The target is UPF0235 protein DPC56_07235 from Methanobacteriales: MGIREDSDGVLVDIEVSVGSSKFEIGDYNPWRERLEVKVKSPPSKGKANKELIKEFSNIFEKEVKIIHGIKSPYKTLRIKKINKSDFIKKLKLEKVIKRGSA

The starting binder is a nanobody (VHH): EVQLVESGGGLVQPGGSLRLSCAASGRTSDIYIMAWYRQAPGKGRELVAGITDSGFTKYADSVKGRFTISRDNAKNTLYLQMNSLRPEDTAVYYCAARLISSPPPRGSPPIPFDYWGQGTLVTVSS

The site spans the target's P30–R32 loop, the strand residues R4, D13, E33, R34 and Y74, the N-terminal M1 and the basic K95–R99 stretch. Initially, the binder's CDR1 and CDR2 meet target W31 and the basic stretch, while CDR3 reaches from target M1 to Y74. Numbering is sequential along each chain and follows no antibody scheme, and all edits are to the binder. Both the structures and the changes in binding are computational predictions, with nothing measured experimentally.

Trial 1 makes F56I in CDR2, where the phenylalanine rests against target K95 and V96. The edit is predicted to be beneficial, and the variant becomes the current lead. The isoleucine only grazes target W31, K95 and V96, so the gain may reflect an easier fit for a smaller hydrophobic side chain.

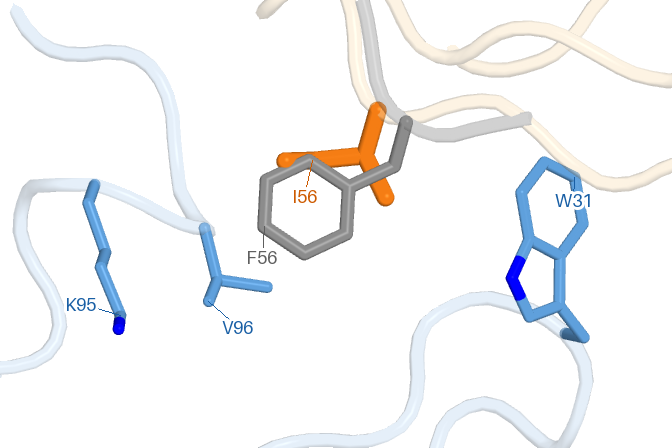
F56I is shown with target W31, K95 and V96, with the old side chain gray, the new one orange and target residues blue. Here and below, any dashes link polar atoms that lie close in one sampled model; the description keeps to bonds found in a majority of the models.

Trial 2 tests D53S+I111R. Binder D53 in CDR2 brushes target K98, and binder I111 in CDR3 lies against target W31, R32 and E33. The pair is predicted to diminish binding and is dropped. The serine still brushes target K98, but the arginine keeps only marginal contact with target E33, and hydrogen bonds to target V96 and R34 disappear elsewhere. Either edit could be responsible.

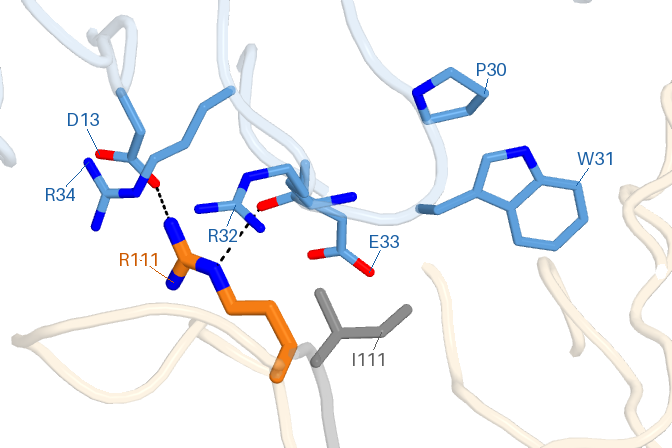
I111R is shown with target W31, R32, E33 and their neighbors.

Trial 3 introduces I33F in CDR1, replacing an isoleucine that packs against target W31. It is predicted to be strongly deleterious. No reliable bound arrangement emerges, perhaps because the ring is too large for the space beside the tryptophan.

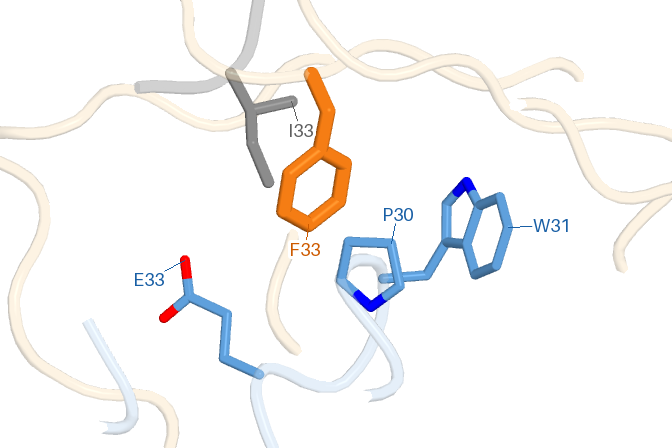
I33F is shown beside target P30, W31 and E33.

In trial 4, S54D+P104R replaces a CDR2 serine that contacts target K98 and hydrogen-bonds to the backbone of target V96, along with a CDR3 proline that rests on target R4. Predicted binding falls sharply, and the binder cannot be placed with confidence. Arginine might be repelled by target R4 or loosen the loop, but the two edits are not separated.

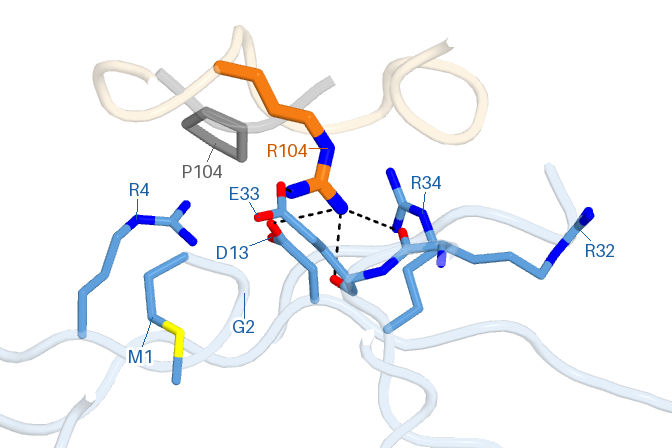
P104R is shown among target residues including R4, D13, E33 and R34.

Trial 5, I33V, shortens the CDR1 isoleucine that meets target W31. The edit is predicted to diminish binding greatly, and the modelled complex is too uncertain to interpret. Since a larger and a smaller side chain both fare badly, this position probably needs a close steric match.

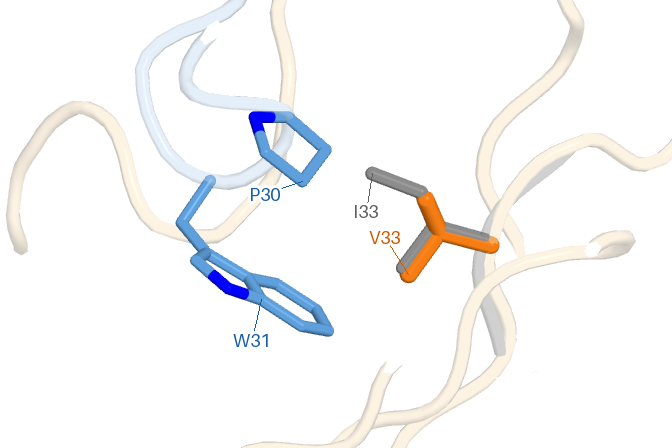
I33V is laid onto the earlier design's pose, beside target P30 and W31.

Trial 6 makes G50F at a CDR2 glycine in faint contact with target W31. This is predicted to be highly deleterious, leaving no dependable pose. A ring here may occupy room that the tryptophan needs.

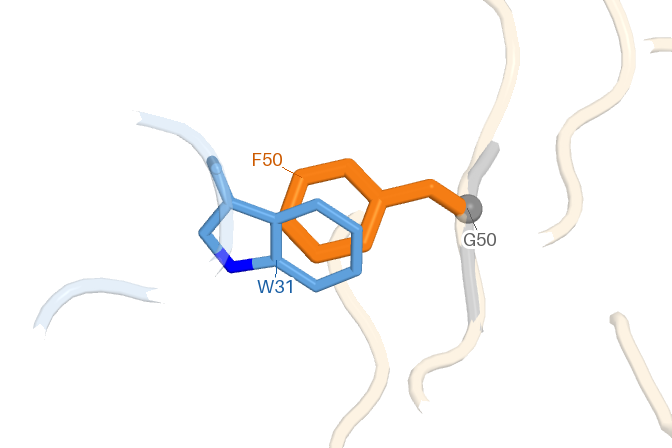
G50F is laid onto the earlier design's pose, next to target W31.

Trial 7 tests G107W in CDR3, where the glycine backbone hydrogen-bonds to target R34. The edit is predicted to be neutral and is not kept. The tryptophan only skims target R34 and Y74, and binder S54 loses its packing against target K98. The added bulk seems to find little to bury itself against.

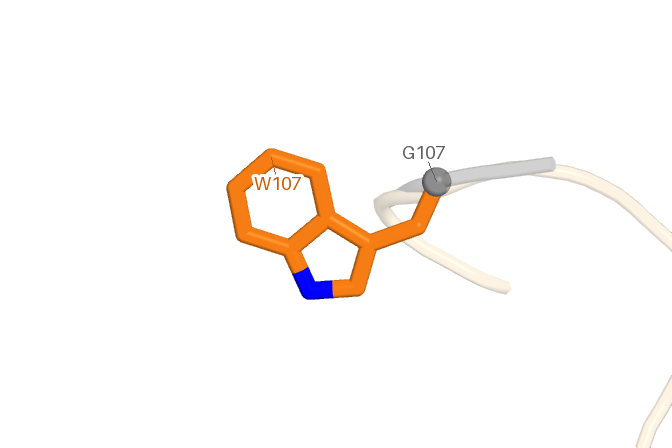
G107W is shown with no target residue close enough to be drawn.

In trial 8, D53L replaces the aspartate at the edge of target K98. The change is predicted to diminish binding. Although the leucine packs against target R99, that may not compensate for removing a negative charge beside a basic stretch.

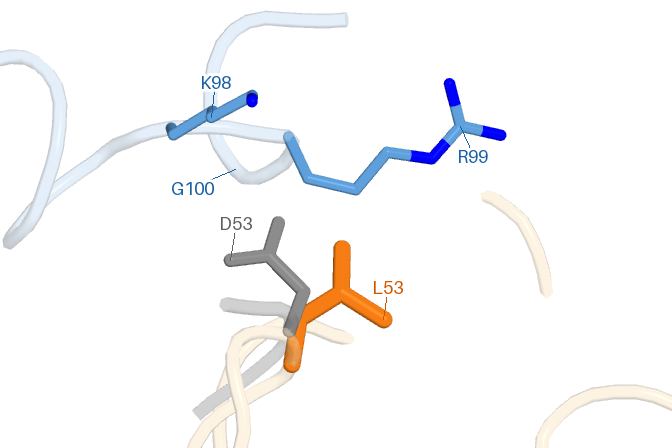
D53L is shown with target K98, R99 and G100.

Trial 9 introduces S108D at a CDR3 serine lying against target Y74. A large loss of binding is predicted, with no trustworthy placement of the binder. One possible cause is the cost of stripping water from a carboxylate next to the aromatic ring.

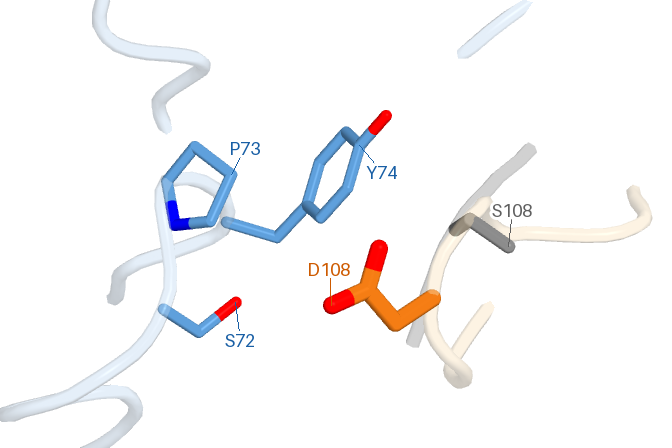
S108D is shown beside target S72, P73 and Y74.

Trial 10, I100V, trims a CDR3 residue that packs against target M1 and shares a backbone hydrogen bond with it. The predicted effect is neutral, and the current lead stands. Valine keeps the hydrogen bond and packs against target A102 instead, suggesting that the backbone pairing matters more than the extra methyl group.

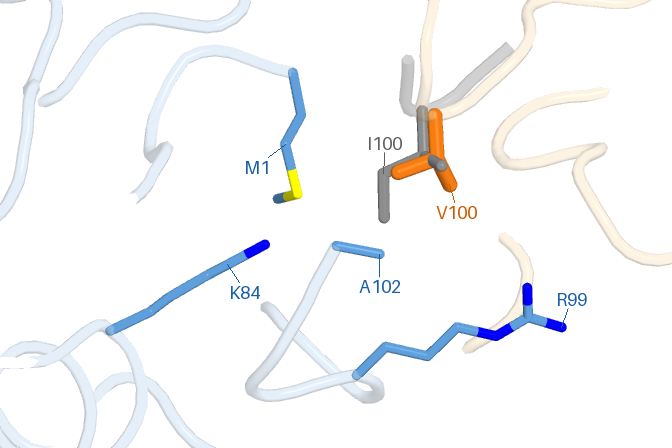
I100V is shown with target M1, K84, R99 and A102.

Trial 11 tests Y32A+I56T. Binder Y32 in CDR1 contacts target M1 and P30, while binder I56 lightly touches target W31, K95 and V96. The combination is predicted to be deleterious. The alanine makes no consistent contact, and the threonine only grazes target W31. Both edits remove nonpolar surface, and either may account for the loss.

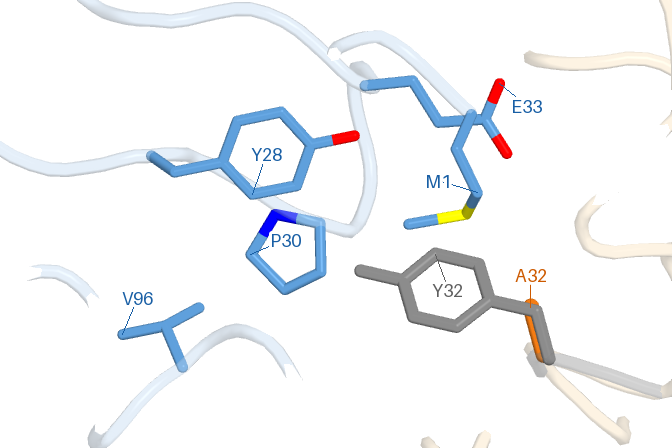
Y32A is shown with target M1, Y28, P30, E33 and V96.

In trial 12, S54V replaces the serine that touches target K98 and hydrogen-bonds to the backbone of target V96. The edit is predicted to boost binding and joins F56I in the current lead. Valine gives up the hydrogen bond but packs against both residues. A small hydrophobic group probably suits the target's valine and the aliphatic stem of its lysine.

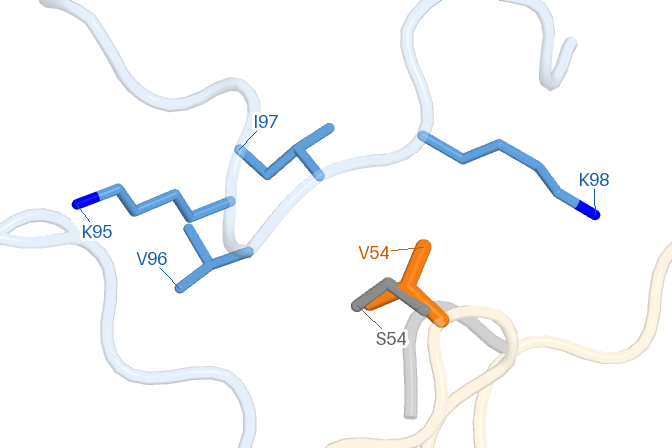
S54V is shown alongside target K95, V96, I97 and K98.

Trial 13 makes S108P+P109E in CDR3, where both original residues contact target Y74 and the proline also meets target R32. The pair is predicted to be beneficial and is carried into the current lead. Binder P108 stays against target Y74, whereas binder E109 has no steady partner. Elsewhere, binder I100 gains contact with target S101, binder S102 forms a backbone hydrogen bond with target M1, and binder P104 exchanges target R4 for G2. Moving the proline by one position may reseat the loop, although neither edit can be credited alone.

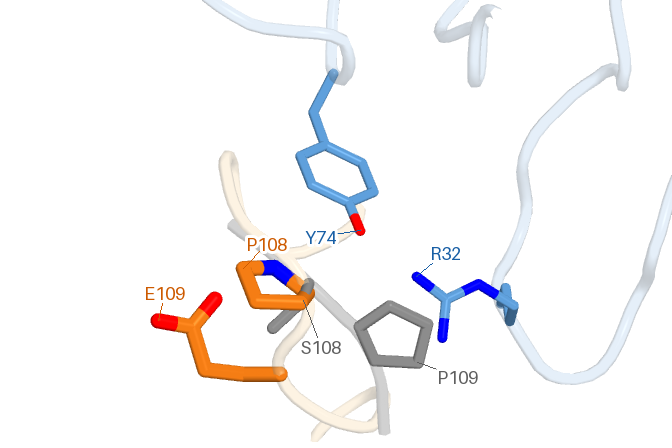
S108P+P109E is shown with target R32 and Y74.

Trial 14 tests K58I at a CDR2 lysine that flanks target W31. The edit is predicted to leave binding about unchanged and is not adopted. The isoleucine also packs against the tryptophan, though binder I111 loses its own contact with it. An aliphatic surface may be sufficient here, with or without the charge.

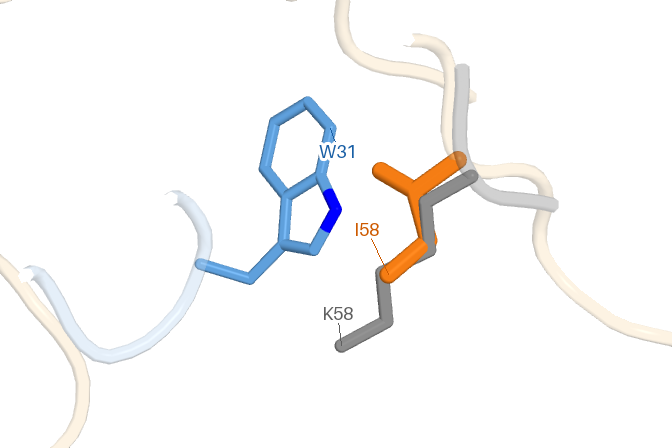
K58I is shown next to target W31.

In trial 15, P104K+I111R replaces a proline touching target G2, D13 and E33 and an isoleucine touching target W31, R32 and E33. Together the edits are predicted to be strongly deleterious. The lysine forms a salt bridge with target D13 and the arginine forms one with target E33, but the lysine also approaches the like charge of target R34. Binder position 111 no longer packs against target W31 and R32, and the backbone hydrogen bonds of binder S102 and P105 vanish, although others appear. The new ion pairs apparently cannot offset the disturbed seating of CDR3, and each edit's share is unresolved.

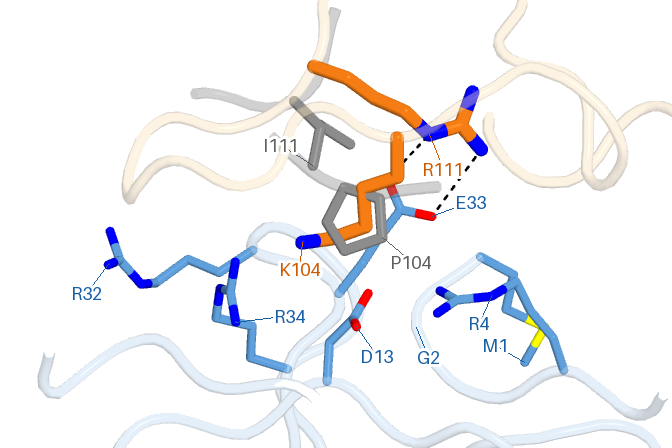
P104K+I111R is shown among target residues including D13, R32, E33 and R34.

Trial 16 introduces P108K at the proline resting on target Y74. It is predicted to diminish binding. The lysine maintains that contact, but binder I100 loses target S101 and binder P104 loses target E33. These distant changes suggest that the proline helps hold the loop in shape.

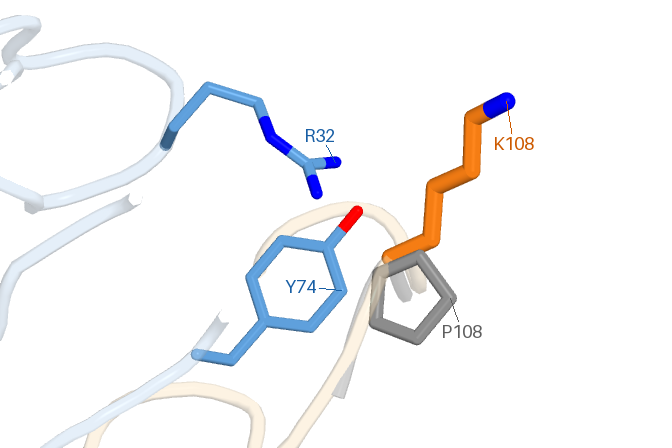
P108K is shown beside target R32 and Y74.

Trial 17 makes D53S alone, at an aspartate that now packs against target K98. The edit is predicted to be deleterious. The serine scarcely reaches that lysine. Taken with D53L, this points to a preference for negative charge, even though the current lead shows no salt bridge here.

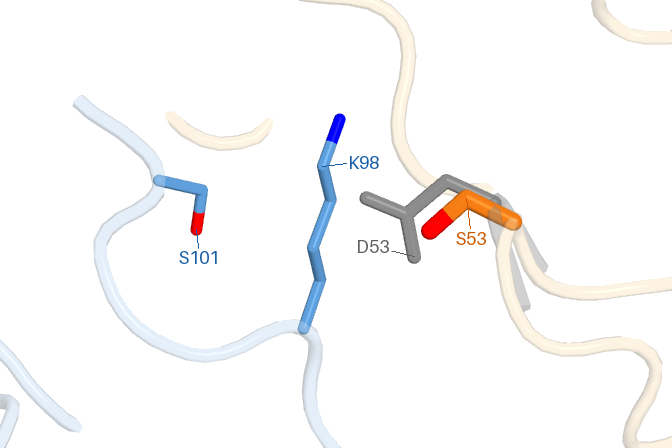
D53S is shown with target K98 and S101.

Trial 18, V54F, enlarges the valine lying against target V96 and K98. The change is predicted to diminish binding. The ring contacts target K95, I97 and K98, while binder Y32 and P104 both lose target E33 and the proline gains target M1 and R4. The larger group may shift the binder across the site.

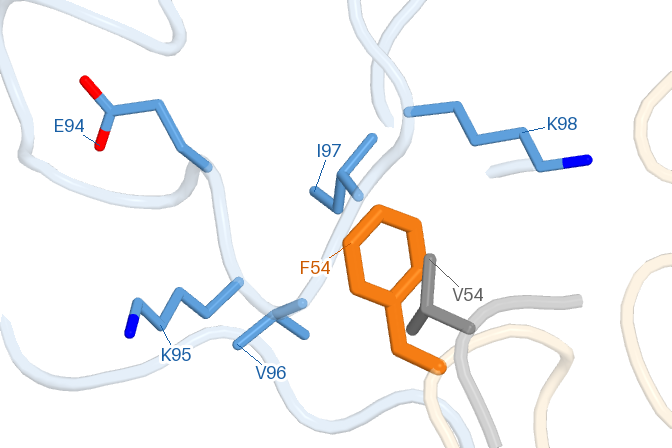
V54F is shown along target residues E94 through K98.

Trial 19 tests G50I at the glycine that just reaches target W31. It is predicted to be severely deleterious, and no credible complex is obtained. As with phenylalanine, the likely problem is crowding, although a backbone requirement for glycine is also possible.

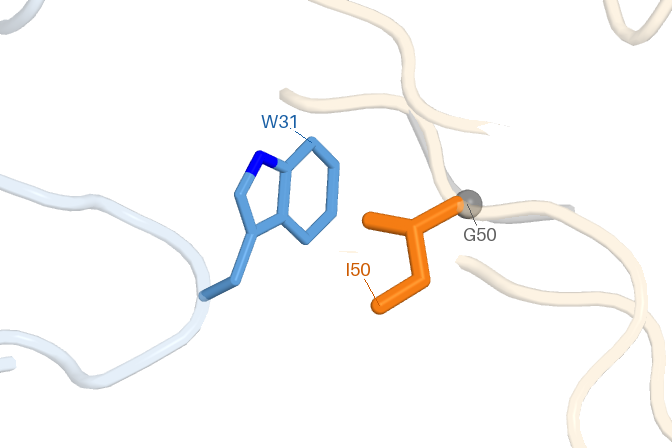
G50I is laid onto the earlier design's pose, beside target W31.

The best design of the series carries S54V+F56I+S108P+P109E. It is predicted to bind far better than the start, and its interface is modelled with moderate confidence. Its sequence is: EVQLVESGGGLVQPGGSLRLSCAASGRTSDIYIMAWYRQAPGKGRELVAGITDVGITKYADSVKGRFTISRDNAKNTLYLQMNSLRPEDTAVYYCAARLISSPPPRGPEPIPFDYWGQGTLVTVSS

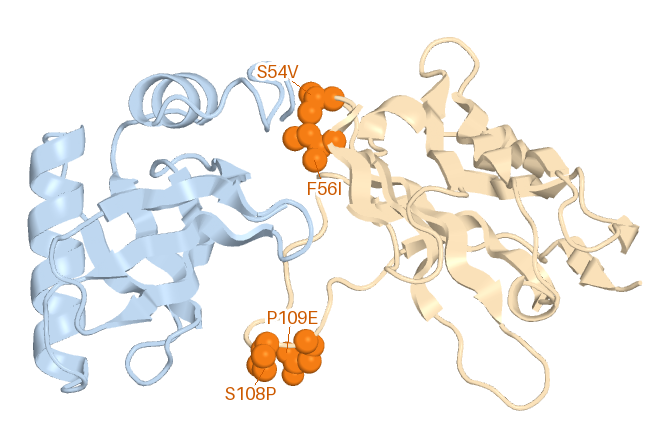
The whole final complex is shown with the target pale blue, the binder pale orange and the side chains that differ from the start as orange spheres.

Overall, the predictions favor a binder that fits closely around target W31, using binder I33, T52, K58 and I111, with glycine at position 50. Isoleucine is preferred to valine or phenylalanine at binder position 33, whereas position 58 accepts lysine or isoleucine. Facing target V96 and K98, the favored CDR2 has aspartate at 53 and compact hydrophobic residues at 54 and 56.

In CDR3, the favored arrangement has a salt bridge from binder R98 to target E33, backbone hydrogen bonds from binder I100 and S102 to target M1 and from binder P105 to target R34, and a hydrogen bond from binder R106 to target H68. Valine also serves at binder position 100. Proline at binder position 108, accompanied by glutamate at 109, is preferred against target Y74. The predictions argue against bulky residues at binder position 50, phenylalanine at 54 or 56, loss of the acid at 53 and aspartate or lysine at 108. Basic residues at 104 and 111 also look unfavorable, though they are tested only in combined edits.